The target is an ArsR family transcriptional regulator from a Dehalococcoidia bacterium.

Target sequence: MGAFEDFVARIHNTDTMQELVRSLDNEPARLLQRICARYEETGRPVPDHYLQLTGFFGEMMLHVLVRAGLIQLHSGERGALHHYEPTLEGLELSRRMREENESTSGAF

Starting nanobody, numbered sequentially along the chain: QVQLVESGGGLVQPGRSLRLSCAASGYDFSTEPEAWYRQAPGKQRELVASISDRGSTFYADSVKGRFTISRDNGKNTVYLQMNSLKPEDTAVYYCNVMFTDYWGQGTQVTVSS

The predicted pose of the binder on its target:
């Protein structure tokens, strides 16, 4: 099973998630890759403001990734300082998706 | 055990208002996004409004400007204020913990002359 199909299966676990994920296309996968790339650059959890995801849909994409066990939320005092750290599963899945996309060159 | 209990539905004339409530228990309400869905006879269930744990909201185009979703984490309750009701708003309204199969029993809203 390919990495993208594995990602899709991991985030589709209810009718409500399936409806949301269909409307977002591959945006949750791109978000996971952005979080993982930044984490690999810095070695630190990714702060909320770096991601520049405002509004309901941005928050839902993050929530979907947390529920799927691909990233972990760290909240600071007063809940105002949200940081996201990829899990080992999130890092591995992101890496697999990048490698498969590069090897199939323009296939999506 | 997760429970969602809707209330506030009823029969009203077009142009009037209703306020729906959804009392939640059995989970950490303050960390979960909540939604109102509706289903009219013979139609698929559709998302009406949703609210994130941080208070961001989303509305279906058909209700935007007329409906307002809100939450009170102190009372573990989600609200849907429905103003300027139209016959096409007639449906059973369901509360849902987003990204879960936890649903309330539904409350009937009927908008008719």
């Amino acid at each position: 099973m390919g990495a993208f199909e594995d990602f899709v299966a991991r985030i589709h676990n209810t009718d409500t998630m399936q409806e949301l994920v269909r409307s977002l296309d591959n945006e949750p996968a791109r978000l996971l890759q952005r979080i993982c790339a930044r984490y690999e650059e810095t070695g630190r959890p990714v702060p909320d403001h770096y991601l520049q995801l405002t509004g309901f849909f941005g928050e839902m994409m993050l929530h979907v990734l947390v529920r799927a066990g691909l990233i972990q939320l760290h909240s600071g005092e007063r809940g105002a300082l949200h940081h996201y750290e990829p899990t080992l599963e999130g890092l591995e899945l992101s890496r697999r998706m990048r490698e498969e996309n590069e090897s199939t060159s323009g296939a999506f | 055990q997760v429970q969602l209990v809707e209330s506030g539905g009823g029969l009203v004339q077009p142009g009037r208002s209703l306020r729906l409530s959804c009392a939640a228990s059995g989970y950490d309400f303050s960390t979960e996004p909540e939604a109102w869905y509706r289903q009219a006879p013979g139609k698929q269930r559709e998302l009406v409004a949703s609210i994130s744990d941080r208070g961001s909201t989303f509305y279906a185009d058909s209700v935007k400007g007329r409906f307002t979703i809100s939450r009170d984490n102190g009372k573990n309750t989600v609200y849907l204020q429905m103003n300027s009701l139209k016959p096409e708003d007639t449906a059973v309204y369901y509360c849902n913990v987003m990204f879960t199969d936890y649903w309330g029993q539904g409350t009937q809203v009927t908008v008719s002359s």

All structures and effects described here are computational predictions, and none has been confirmed by experiment.

The first step, M98→L in the binder's CDR3, is predicted to be neutral. Leucine rests against target F56 as methionine does, so one medium-sized hydrophobic side chain seems able to stand in for the other. Hydrogen bonds appear from binder R54 to target H82 and from the binder's F99 backbone to target T16, but bring no net gain. The starting design remains the parent.

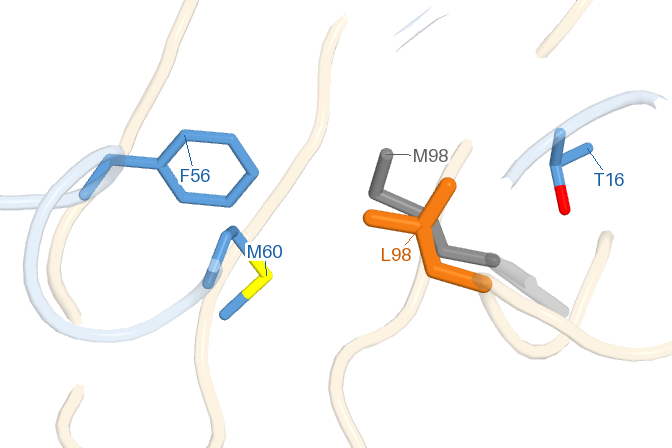
M98→L near target T16, F56 and M60, with the old side chain in gray, the new one in orange and target residues in blue. Here and below, any dashes link polar atoms that lie close in one sampled model; the text follows the consensus of the predictions, so the two can differ.

Combining S52→K in CDR2 with N96→S and D101→H in CDR3 is predicted to be strongly deleterious. The variant has no reliable pose, so only the old contacts offer clues. Binder S52 lies against target F56 and hydrogen-bonds to target E59, whereas the other two residues merely graze the target. Lysine may be too long for the serine's place, despite the nearby negative charge, but the three effects cannot be separated.

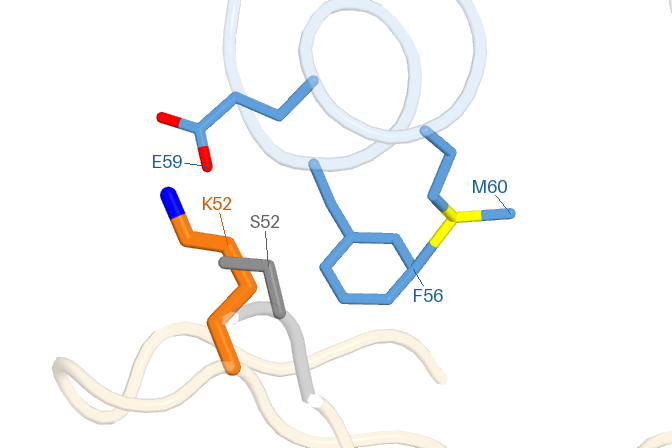
S52→K with target F56, E59 and M60.

For S50→I in CDR2, the predicted effect is deleterious. Both residues contact target F56, but binder M98 now loses its hold on that ring, while binder T100 gains contact with target R67. Isoleucine branches close to the backbone, and that shape may disturb the packing around F56 even though its hydrophobic character suits an aromatic neighbor.

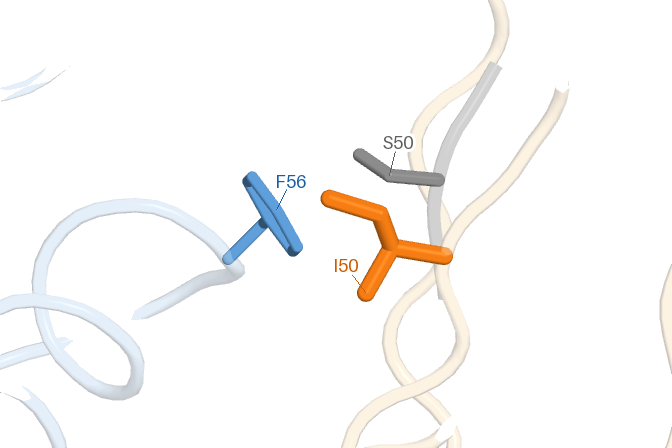
S50→I beside target F56.

The next step rewrites part of CDR3 with M98→V, F99→T and T100→Y, and is predicted to be neutral. In the parent, binder F99 covers a largely hydrophobic helical patch made of target M17, L20, M60, H63, V64 and R67. The smaller T99 and V98 only brush the target, while Y100 settles against target R67. Tyrosine lying along arginine could offset some of the lost packing, though no variant tests this alone. The parent is kept.

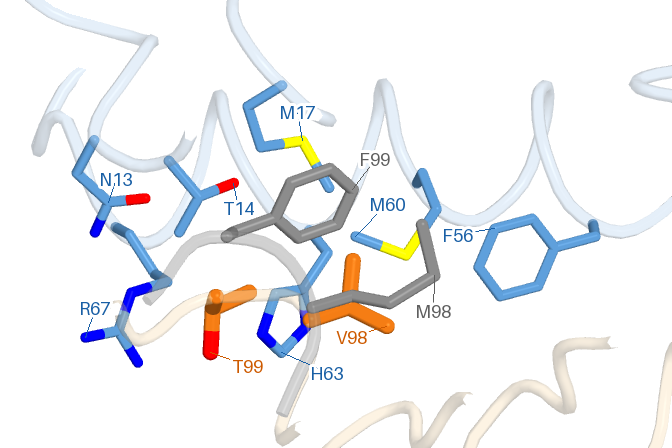
F99→T and M98→V amid target N13, T14, M17, F56, M60, H63 and R67.

T57→L in CDR2 is also predicted to be neutral. Either side chain makes only glancing contact with target F56, so the extra hydrophobic surface probably has little to bury against. The hydrogen bond from binder R54 to target H82 appears again, with no overall benefit.

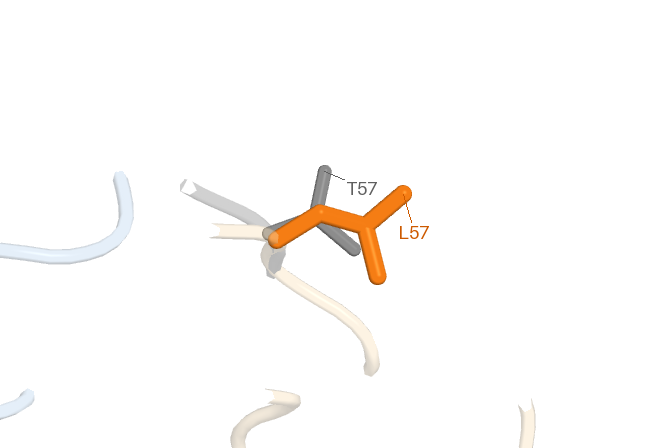
T57→L, with no target residue close enough to be drawn.

At the same position, T57→I comes out neutral in the prediction. Isoleucine stays at the fringe of target F56, and binder F99 loses contact with target R67 at no evident cost. Position 57 appears to contribute little, and it remains threonine.

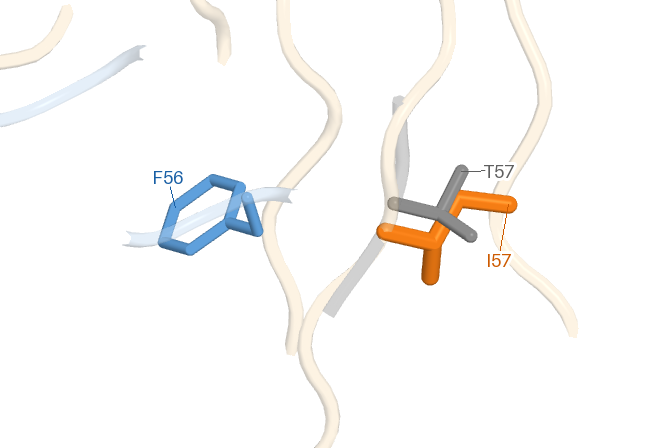
T57→I near target F56.

Together, P33→D in CDR1 and S52→H and R54→A in CDR2 are predicted to be strongly deleterious. No dependable pose emerges. In the parent, binder R54 forms a salt bridge with target D48, lies along target E59 and hydrogen-bonds to target Y84, none of which alanine's methyl group could reproduce. Aspartate also brings a charge to where binder P33 meets target M60 and H63, and histidine may crowd the space held by S52. Any of these could be responsible.

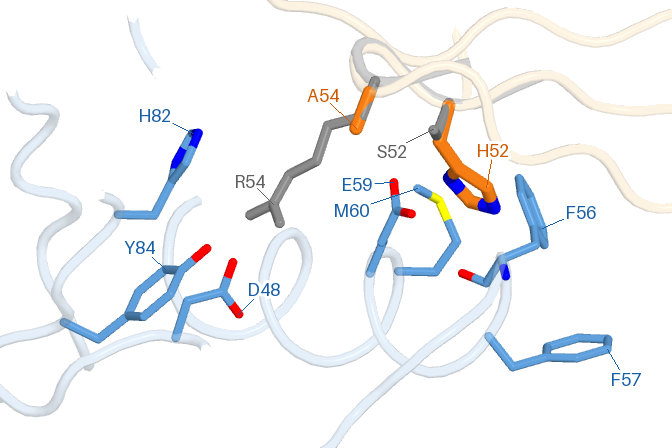
S52→H and R54→A, with the variant laid onto the parent's pose, among target D48, F56, E59, H82 and Y84.

A strongly deleterious effect is predicted for P33→D combined with the CDR2 substitutions I51→R and S56→N. Again the binder cannot be placed with confidence. Binder I51 scarcely reaches the target, but S56 sits against target G55 and F56 and hydrogen-bonds to target E59. Aspartate at 33, shared with the previous step, might be repelled by that glutamate, although it is never tested alone.

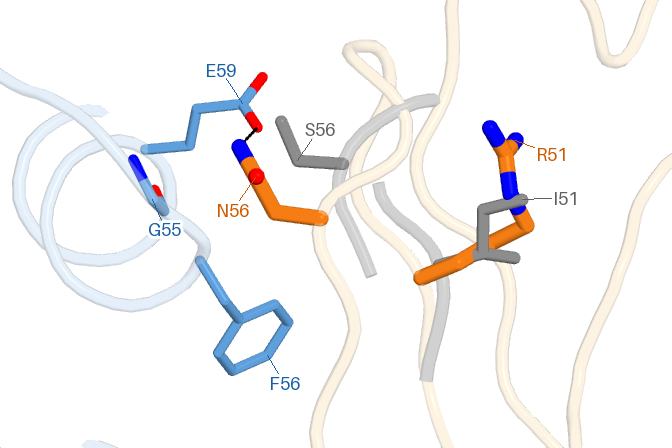
S56→N and I51→R near target G55, F56 and E59.

On its own, S56→R is predicted to be deleterious. Arginine keeps the contacts with target G55 and F56 and replaces the hydrogen bond to target E59 with a salt bridge. That sounds attractive, but a long, flexible, charged side chain is costly to fix in place and strip of water. With binder R54 already beside E59, a compact hydroxyl may be the better partner.

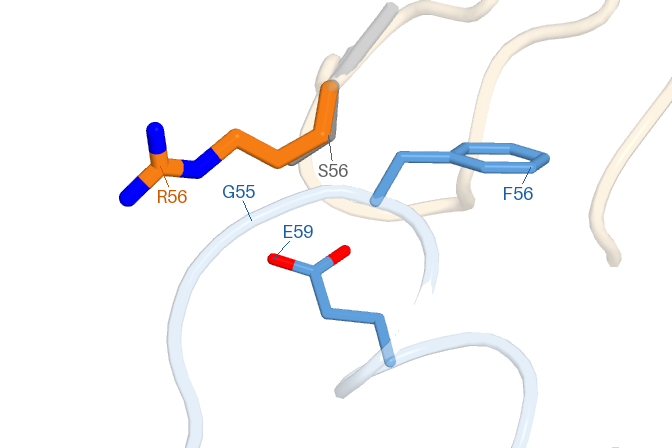
S56→R with target G55, F56 and E59.

The prediction for D101→M in CDR3 is deleterious. Aspartate only skims target T14, and methionine finds no consistent partner. Binder F99 loses target R67 and binder R54 gains its bond to target H82, but both changes also occur in neutral steps, so the contacts do not explain the result.

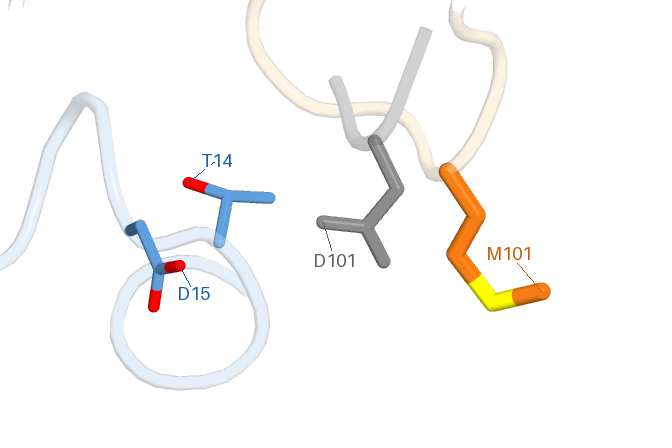
D101→M near target T14 and D15.

Substituting F99→H is predicted to be deleterious, and leaves the pose uncertain. Histidine keeps a ring but is more polar than phenylalanine, which probably suits target M17, L20, M60 and V64 poorly. The earlier T99 variant is tolerated, but it has two neighboring substitutions that may compensate.

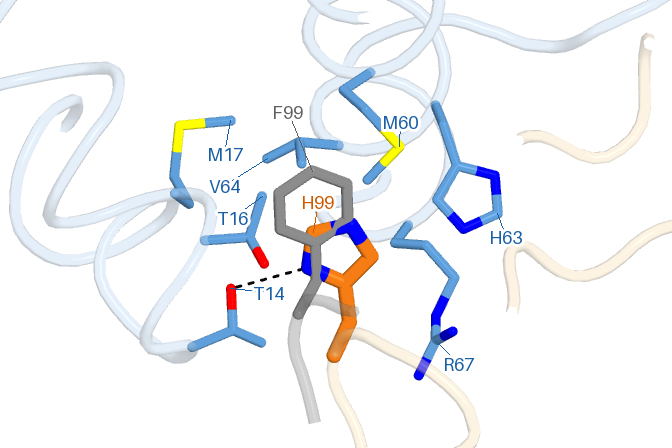
F99→H with target residues including M17, M60, H63, V64 and R67.

P33→F in CDR1 is predicted to be strongly beneficial. Proline contacts target M60 and H63, and phenylalanine keeps both while extending to F56 and E59. The larger ring thus spans about two turns of the target helix, probably covering surface that proline leaves open. Elsewhere, binder R54 hydrogen-bonds to target H82 and binder F99 lets go of target L20. This variant becomes the parent.

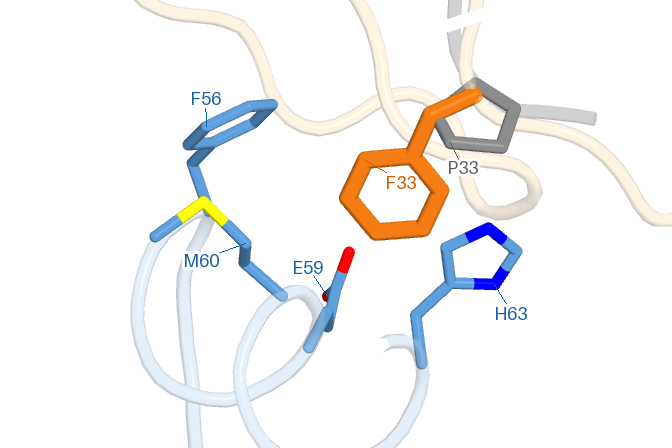
P33→F against target F56, E59, M60 and H63.

On this parent, F33→L with S50→W and R54→Q is predicted to be strongly deleterious. The variant has no trustworthy pose, and there are several plausible reasons. Leucine offers less surface to the helix than phenylalanine, and tryptophan may be too large beside target F56. Glutamine lacks the charge for the salt bridge to target D48 and may not reach target H82 and Y84.

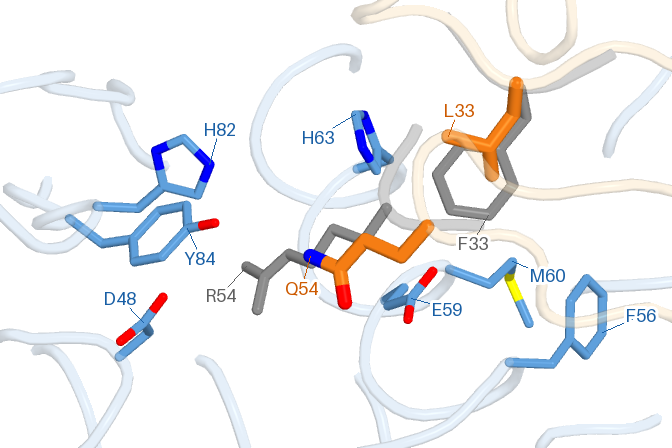
R54→Q and F33→L with target D48, F56, E59, M60, H63, H82 and Y84.

The step joining T31→V in CDR1 with S50→L and F58→Y in CDR2 is predicted to be beneficial. Where threonine just grazes target H63, valine meets L73 on a target strand. Leucine keeps contact with target F56 and adds M17, while tyrosine preserves the contacts with target L20, F56 and F57. Binder Y37 gains packing and a hydrogen bond at target T14, and binder M98 reaches target M17, although binder S56 loses G55 and binder F99 loses M60.

Broader hydrophobic contact is a plausible cause, but no single substitution can be credited. Leucine branches farther from the backbone than the isoleucine tried at 50 and may fit better, though the surrounding sequence differs too. All three substitutions are carried into the new parent.

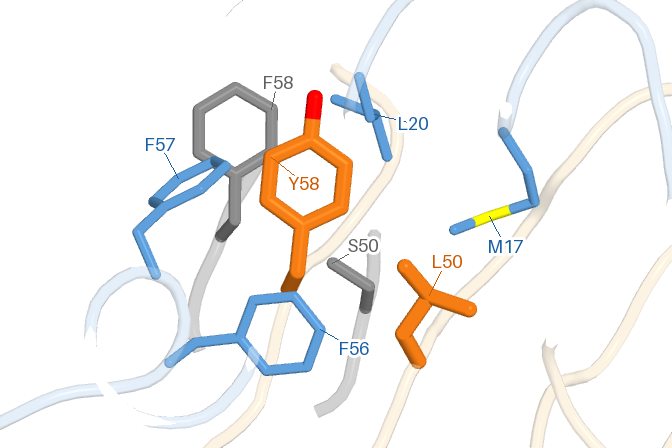
F58→Y and S50→L with target M17, L20, F56 and F57.

Y27→L in CDR1 is predicted to be strongly deleterious. Neither side chain has a steady contact with the target, yet binder V31 loses target L73 and binder Y37 loses both interactions with target T14, with only the contact from binder S56 to target G55 regained. The tyrosine may support the shape of CDR1 and so help position the residues that do meet the target.

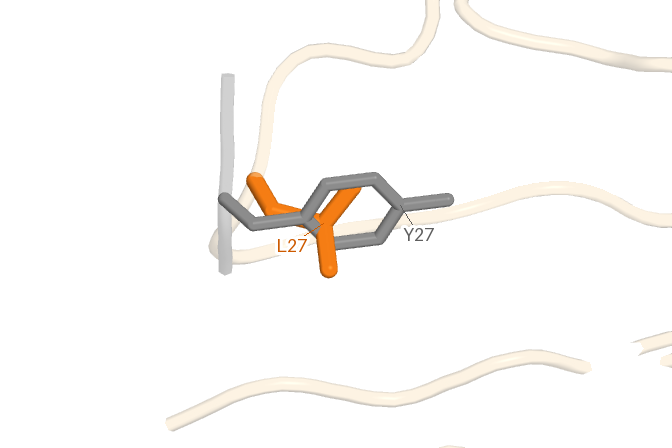
Y27→L, with the parent laid onto the new pose and no target residue close enough to be drawn.

For S52→T in CDR2, the prediction is strongly deleterious. Threonine retains the contacts with target F56 and E59, including the hydrogen bond, but its neighbors shift. Binder F33 loses target F56, L50 loses target M17 and Y58 loses target F57, while F99 regains target M60. One added methyl group seems enough to disrupt this cluster, which is consistent with the poor predictions for the variants carrying lysine or histidine here.

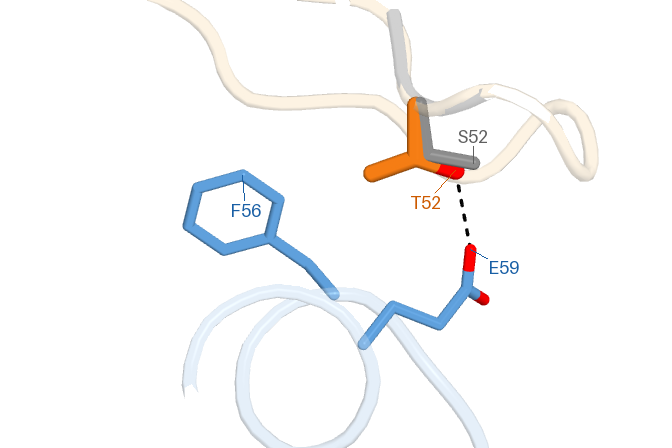
S52→T beside target F56 and E59.

F99→Y in CDR3 is predicted to be strongly deleterious. The parent's phenylalanine contacts target I11, M17, V21, H63, V64 and R67, and tyrosine keeps only H63 and V64. Binder W103 also loses target T14. The added hydroxyl probably cannot be buried in this mostly nonpolar site, echoing the result with histidine.

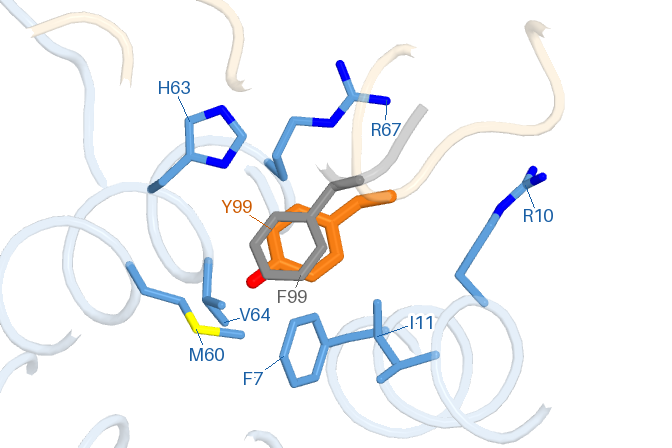
F99→Y with target residues including I11, M60, H63, V64 and R67.

The best design overall carries T31→V, P33→F, S50→L and F58→Y. It is predicted to be a large improvement on the start, and its interface is modelled with confidence.

Final sequence: QVQLVESGGGLVQPGRSLRLSCAASGYDFSVEFEAWYRQAPGKQRELVALISDRGSTYYADSVKGRFTISRDNGKNTVYLQMNSLKPEDTAVYYCNVMFTDYWGQGTQVTVSS

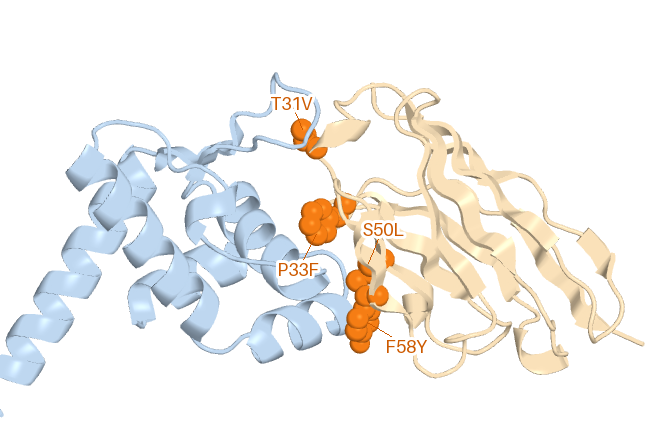
The final complex, with the target in pale blue, the binder in pale orange and the side chains that differ from the start as orange spheres.

The predictions favor a binder that covers the target's helical face around F56, M60 and H63, along with nearby M17, using well-fitted hydrophobic side chains. Phenylalanine at binder position 33 has the clearest support. Phenylalanine is also preferred to the more polar rings at 99, where it reaches target I11, M17, V21 and V64. Binder V31, L50 and Y58 are favored as a set. On the polar side, the predictions favor small serines at binder 52 and 56 to hydrogen-bond with target E59. They also support keeping binder R54 against target D48, H82 and Y84, although it is only ever replaced alongside other substitutions.

Binder position 57 tolerates leucine or isoleucine, and 98 tolerates leucine, at least in the starting design. The predictions argue against extra bulk at 52, arginine at 56, isoleucine at 50, histidine or tyrosine at 99, and methionine at 101. They also favor preserving binder Y27, which appears to matter without directly engaging the target.